Client: The target is a STAS/SEC14 domain-containing protein from Zetaproteobacteria.

Target sequence: MHQNRSINRSGAISYRLLINQEDDVLRVKLSGQWAYRDSKAFWAMVVRKSQARGLNKVLVMFQLVDSISIQQACELARSASIAFRDQNIRLAVADCNKRSFPNISFWQMAADGSNSSQLFEQMNDAEQWLENN

Starting nanobody, numbered sequentially: QVQLQESGGGLVQPGGSLRLSCAASGSIFSKNATGWYRQTPGNQRELVATIFSGGGTYYADSLKGRFTISRENAENTVYLQMNSLKPEDTAIYYCKYLELLSRSVTASYWGQGTQVTVSS

Predicted starting complex, target first:
């Protein structure tokens, strides 16, 4: 289990990023306050860690103190679609506290019908989706 | 069932303007989103702009400031106003309508596409 440091460029408040493997799933949890400036870099890191472990299932869990904007949410979904394209990795994203994202429709709009990723409001649904694929 | 009618594409000179329309008819869900996408030959579709039923909007960073998405609720029509057009805006533009049916279930519908060509 890893705890990553934050980068303090605009304030003292930061997010926590925990990465571990459970069974055949790479699990990534983000909590605290989102300060990630480049979603492309975030997804590239996730893809690299999944590839390094030979995993083809990824669960990214969001538990942020404040909801990110629609602009940030759409860019996050769009960059995920690009990063996971042709990687043979299934990505489930979960809004664990139902307040990290404005709503789930932005994922389907910004990910442009990708079958390799989906956003869920419930952990159980995300886990079932990963198991049934 | 939802049906989409796109219009407003065409040929325009650099610096010109066009307004694309996407009219949705049929059974309209209260929680929905409408987006414009564009596709050039050899590339995948890219999201240009989205408007959500709650009024929130998204614009791709490269297009910010030149394009405006808006909605006319009485006609269930979404517009993309495209100003200061450049040759690189040449593409087939597609409307996508998305309904949120439940917590994790959506339905989406695509228009047939309308060509926008920007050349001198």

Consultant: All structures and binding effects here are computed, not measured.

Client: What happens with F52H and Y58D in CDR2, plus L98Y and S102F in CDR3?

Consultant: Predicted binding is sharply reduced, and no reliable pose emerges. In the starting design, F52 packs against target I70, C74 and F106, while Y58 hydrogen-bonds to target E75. Aspartate might repel that glutamate, though any of the changes could contribute.

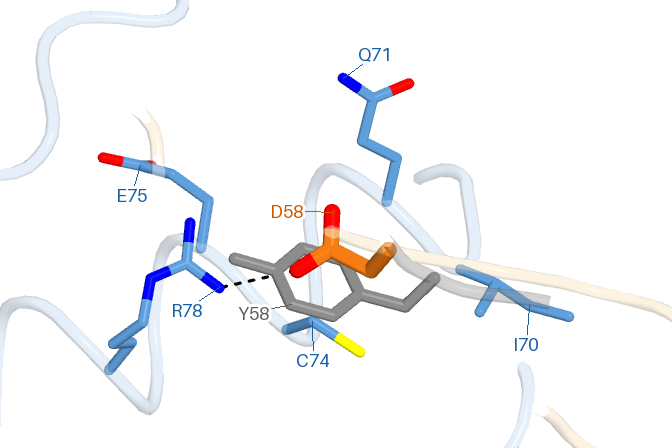
Y58D beside target Q71, E75 and R78, with the old side chain gray, the new one orange and the target blue. Each close-up shows one of several predicted models, with close polar atoms joined by dashes; the text counts only contacts that most of the models share.

Client: And G35R in CDR1, with T50N, Y58P and Y59E in CDR2?

Consultant: This variant is far inferior by the score, with no dependable pose. Arginine may crowd the spot where G35 and T50 meet target M109, and proline cannot reproduce Y58's hydrogen bond.

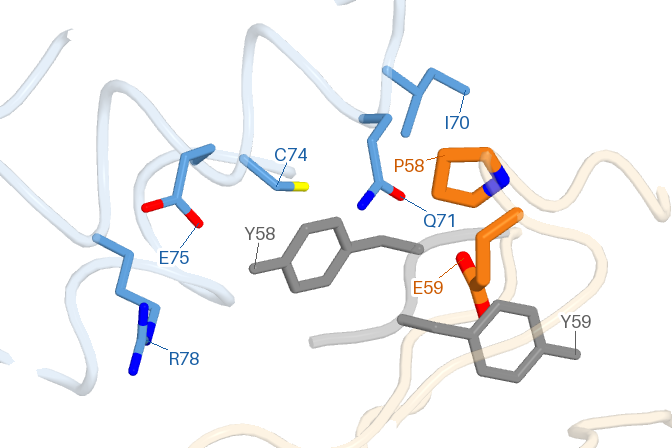
Y58P and Y59E, laid onto the earlier pose, near target Q71 and E75.

Client: How about F29S, G56S, S104N and T106V, across all three CDRs?

Consultant: Predicted binding is reduced. S56 gains packing against target I70, and V106 still rests on target Q108, so the contacts offer no clear explanation.

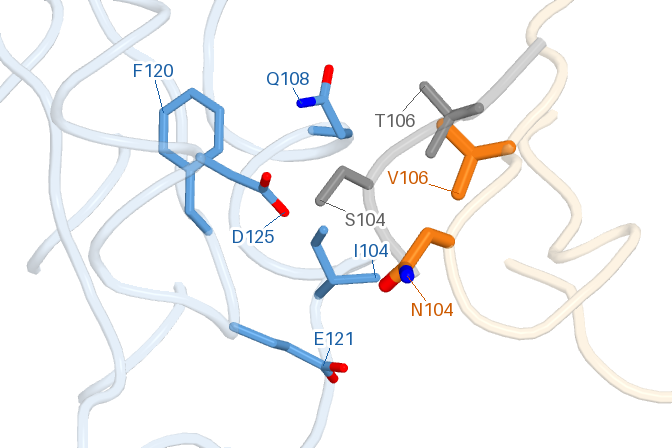
S104N and T106V near target Q108 and E121.

Client: What do F52L, T57K and L98V do?

Consultant: They are predicted to stabilize the complex, giving a new running best. L52 trades target C74 for P102, while K57 in CDR2 only grazes the target. The smaller V98 keeps leucine's contacts with target S105, Q108 and M109, and binder A33 now reaches S105, perhaps reflecting a closer fit.

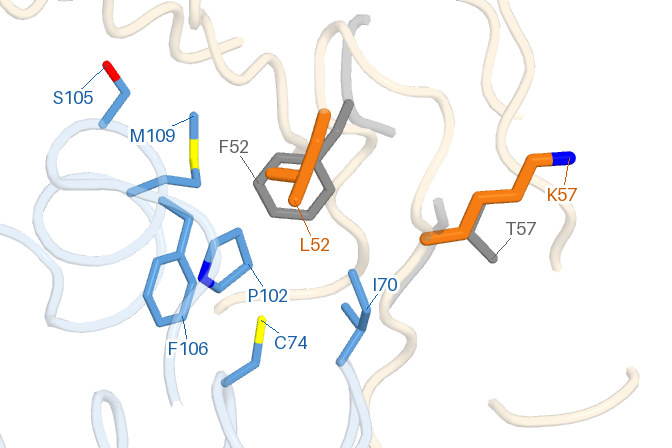
F52L and T57K near target I70, P102 and F106.

Client: Building on that, what about K31N in CDR1, G56N, L100A and R103A?

Consultant: Predicted binding improves, so these changes carry forward too. N31 and the backbone of A100 gain hydrogen bonds to target S105, suggesting that shorter side chains let the loops approach. The gain comes despite losing R103's salt bridge to target D125.

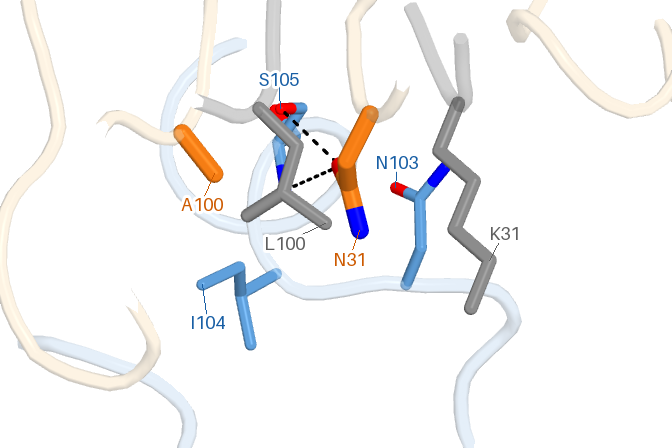
K31N and L100A beside target N103, I104 and S105.

Client: Suppose L52F and G54D in CDR2 come with V105K in CDR3?

Consultant: The variant is inferior to the running best by the score. F52 regains target I70 and C74, but binder N31 loses a backbone hydrogen bond to target S105, and binder A33 its packing there. Those losses may outweigh the gains.

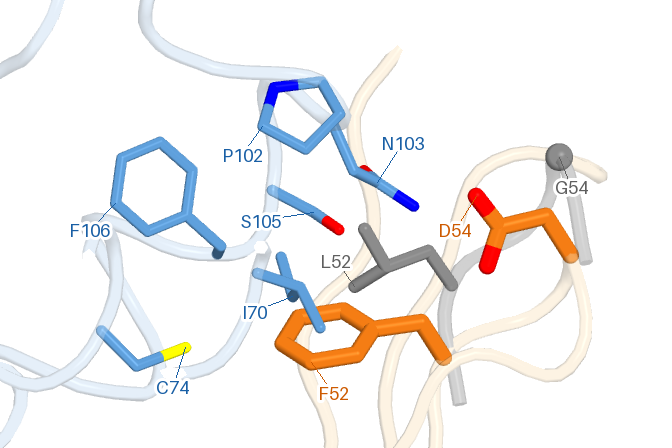
L52F and G54D near target I70, C74 and N103.

Client: What if G54D and V105K accompany G55N instead?

Consultant: Predicted binding is essentially unchanged, and the running best stands. D54 and N55 make no lasting target contact, and K105, like valine, only brushes target Q118.

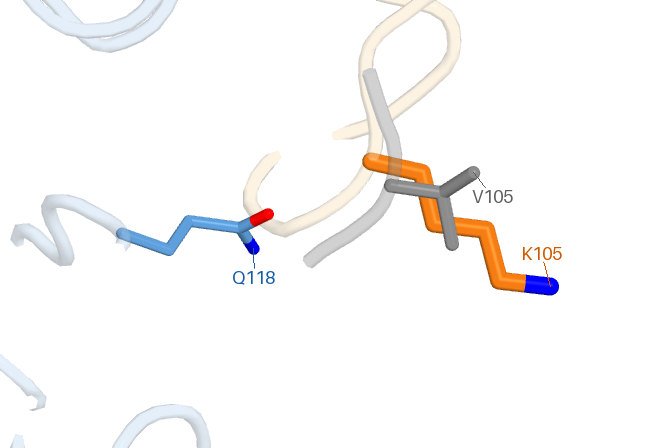
V105K near target Q118.

Client: And F29S with L52F and G54D?

Consultant: These are predicted to destabilize the complex greatly. The same two contacts with target S105 disappear. Position 29 has no stable contact with either side chain, so any harm from serine is probably indirect, perhaps through the shape of CDR1.

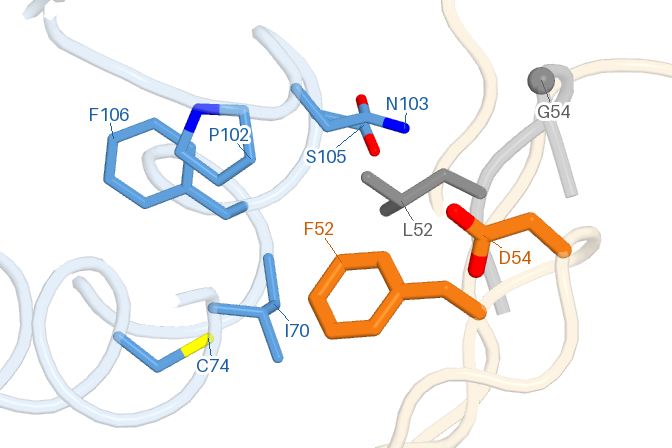
L52F and G54D near target C74, S105 and F106.

Client: What about L52F, G54D, E99N and V105K?

Consultant: This combination is superior by the score and becomes the running best. F52 spans target I70, C74, N103 and F106, and D54 hydrogen-bonds to N103, although binder N31 loses hydrogen bonds to target S105. Only E99N separates this from the earlier, inferior trio, so it makes the difference in this background. N99 itself has no lasting target contact and may act by reshaping CDR3.

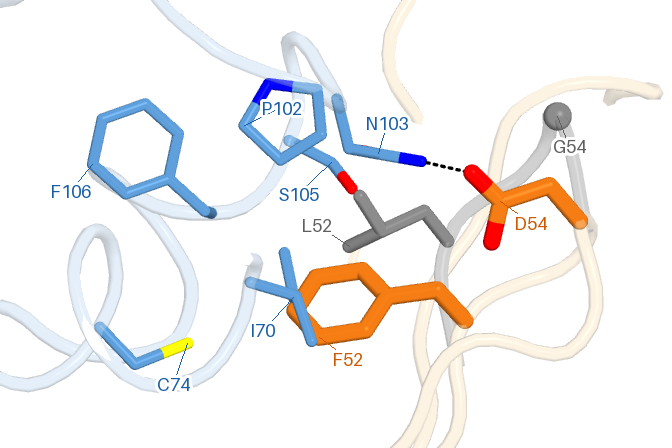
L52F and G54D beside target I70, N103 and F106.

Client: How do A33M, V98N and S108W fare?

Consultant: Predicted binding falls steeply, leaving no trustworthy pose. A33 and V98 both pack against target M109, where extra bulk or polarity may fit poorly. Tryptophan also removes the hydroxyl of binder S108, which hydrogen-bonds to target Q108.

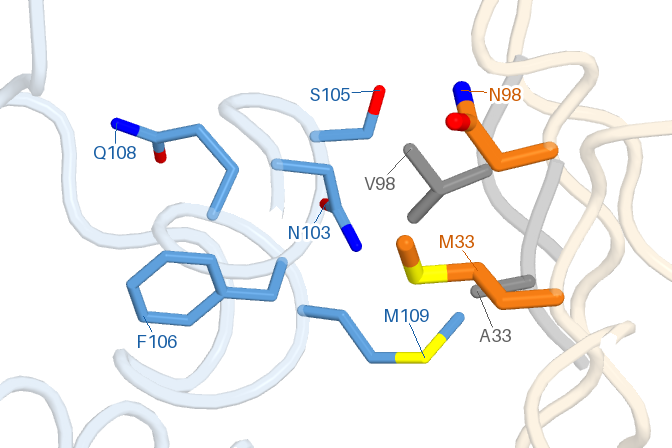
A33M and V98N around target Q108 and M109.

Client: And K57G, Y59H and, in CDR3, K96Q?

Consultant: They are predicted to destabilize the complex severely, and the pose is uncertain. K96 hydrogen-bonds to the backbone of target Q108 and M109; shorter, uncharged glutamine may be a poor substitute. Y59's backbone bond to target Q71 could also suffer.

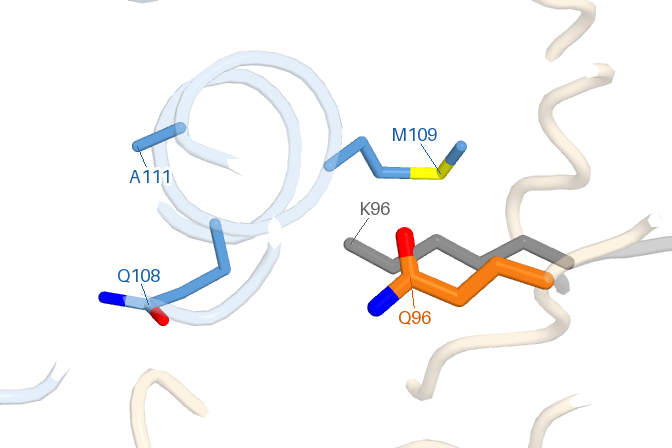
K96Q beside target Q108, M109 and A111.

Client: What comes of F52L, N56K, S102K and S104I?

Consultant: The result is far inferior by the score. Positions 52 and 56 both release target I70, and the hydrogen bonds from binder D54 and Y58 to target N103 and E75 vanish. Leucine featured in an earlier gain, so its effect probably depends on its surroundings.

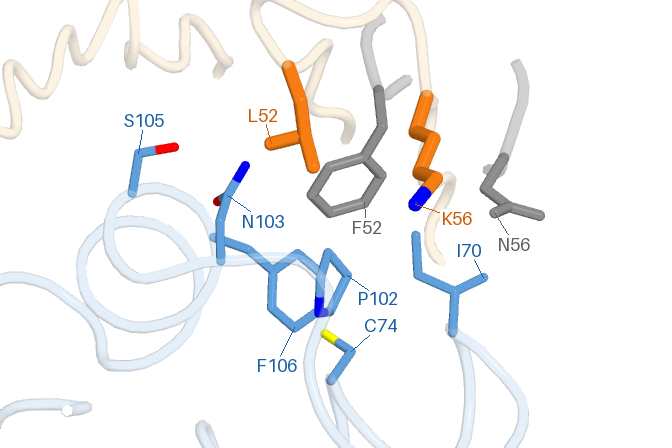
F52L and N56K near target I70, P102 and F106.

Client: What about T34Y in CDR1, with A100H, S102N and A103L in CDR3?

Consultant: Predicted binding is greatly reduced. H100 loses target S105, and L103 gives up alanine's packing on target L119 and F120 and its backbone bond to E121. Larger side chains may hold CDR3 away.

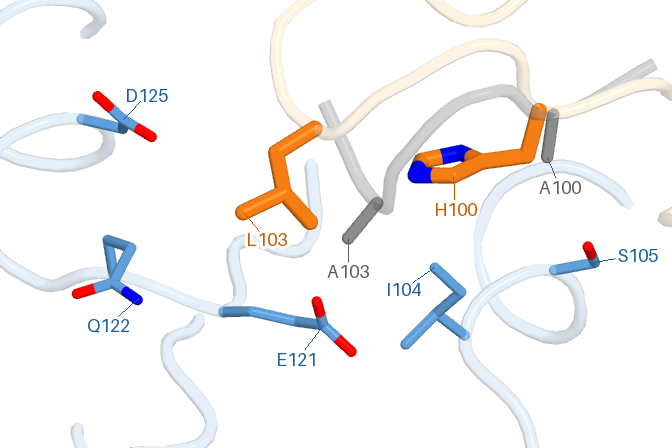
A103L and A100H near target I104 and E121, with the old binder laid onto the new pose.

Client: And N31V, K96A and V98Q?

Consultant: A large destabilization of the complex is predicted. V31 loses target I104, and A96 lacks lysine's hydrogen bonds to the target backbone. Q98 keeps valine's partners, so the other two changes are the more visible suspects.

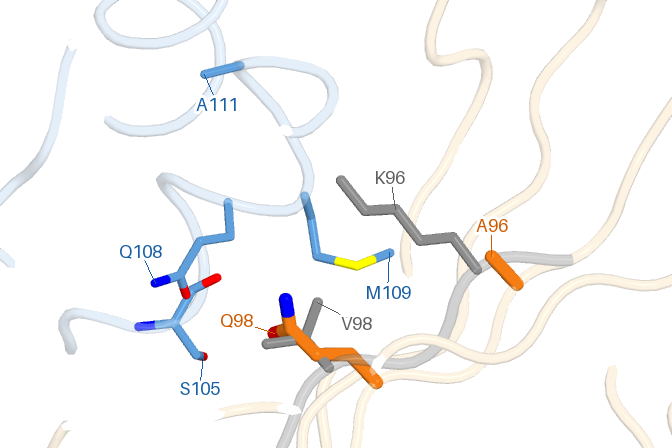
V98Q and K96A near target Q108 and M109.

Client: How does N32R do with K57S, V98I and S102D?

Consultant: By the score, it is much inferior. The changed residues mostly keep their contacts, but binder D54 and K96 lose hydrogen bonds to target N103 and M109 respectively. That suggests a shifted fit, with no obvious single cause.

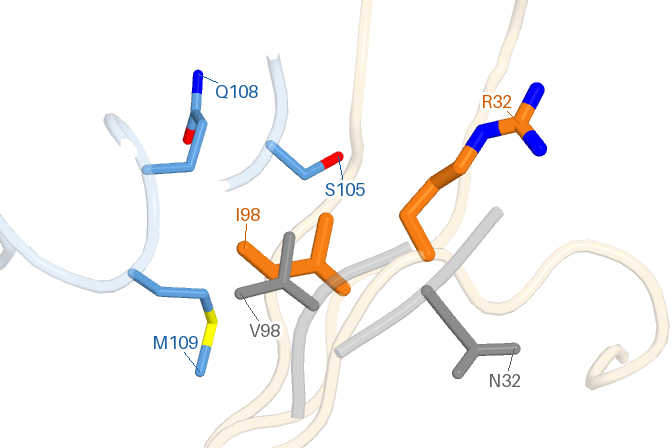
V98I and N32R near target S105, Q108 and M109.

Client: What about F52Y, A103G and T106V?

Consultant: Predicted binding drops markedly. Y52 retains only target F106, perhaps because its hydroxyl suits this largely nonpolar patch poorly. G103 loses hold of target L119 through E121, and V106 lacks threonine's hydrogen bond to target Q108.

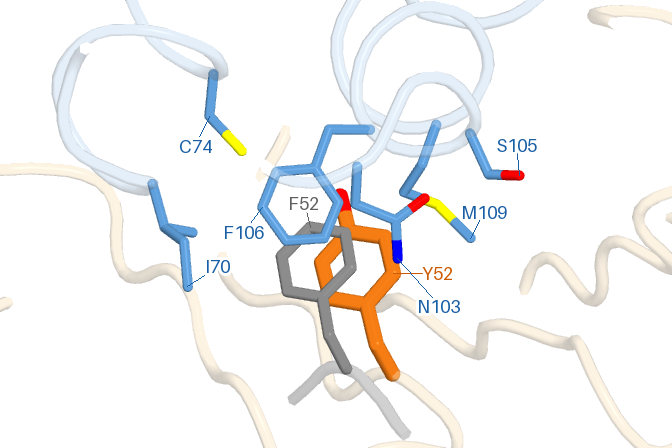
F52Y near target I70, C74 and F106.

Client: And G35W, A103Y and T106M?

Consultant: These are predicted to destabilize the complex heavily, without a credible pose. All add bulk, which may cause crowding at target M109, F120 and Q108 respectively.

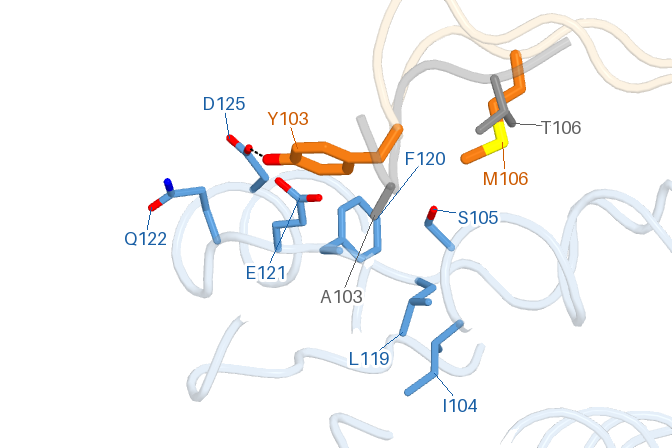
A103Y and T106M near target I104, F120 and E121.

Client: What do G35R, N56D and A100S give?

Consultant: Predicted binding is much reduced, with no convincing pose. N56D puts charge where asparagine meets nonpolar target I70, and A100S adds polarity near target I104. Every variant enlarging G35 lacks a reliable pose, hinting at little room there.

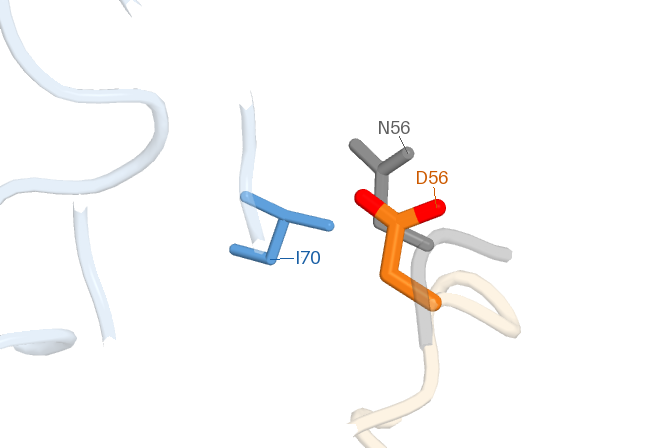
N56D near target I70.

Client: Which design is best overall?

Consultant: The variant that adds L52F, G54D, E99N and V105K to the two earlier gains. It is far superior to the start by the score, with a confidently predicted interface.

Final sequence: QVQLQESGGGLVQPGGSLRLSCAASGSIFSNNATGWYRQTPGNQRELVATIFSDGNKYYADSLKGRFTISRENAENTVYLQMNSLKPEDTAIYYCKYVNALSASKTASYWGQGTQVTVSS

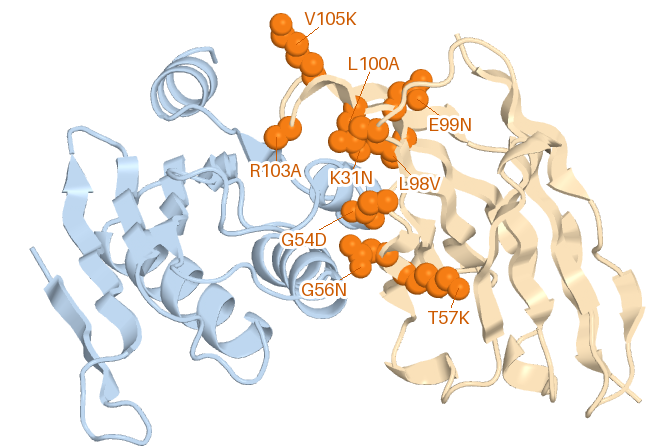
The final complex, with the target pale blue, the binder pale orange and side chains differing from the start as orange spheres.

Client: So what does this target want from a binder?

Consultant: The predictions favor surrounding target M109 with compact binder residues: A33, G35, T50 and V98. Long, positive K96 bonds to the target backbone there, while the hydroxyls of binder T106 and S108 engage target Q108.

In CDR2, they favor hydrophobic F52 against target I70, C74 and F106, supported by D54 bonding to target N103 and Y58 to target E75 and R78. In CDR3, they favor alanine at 100 and 103, lying against target I104 and F120 respectively, and N99 alongside F52 and D54.

They disfavor bulk at binder positions 33, 35, 100 and 103, polar replacements at 52 and 98, and losing Y58 or K96. Because the changes come in groups, most of these preferences remain inferences.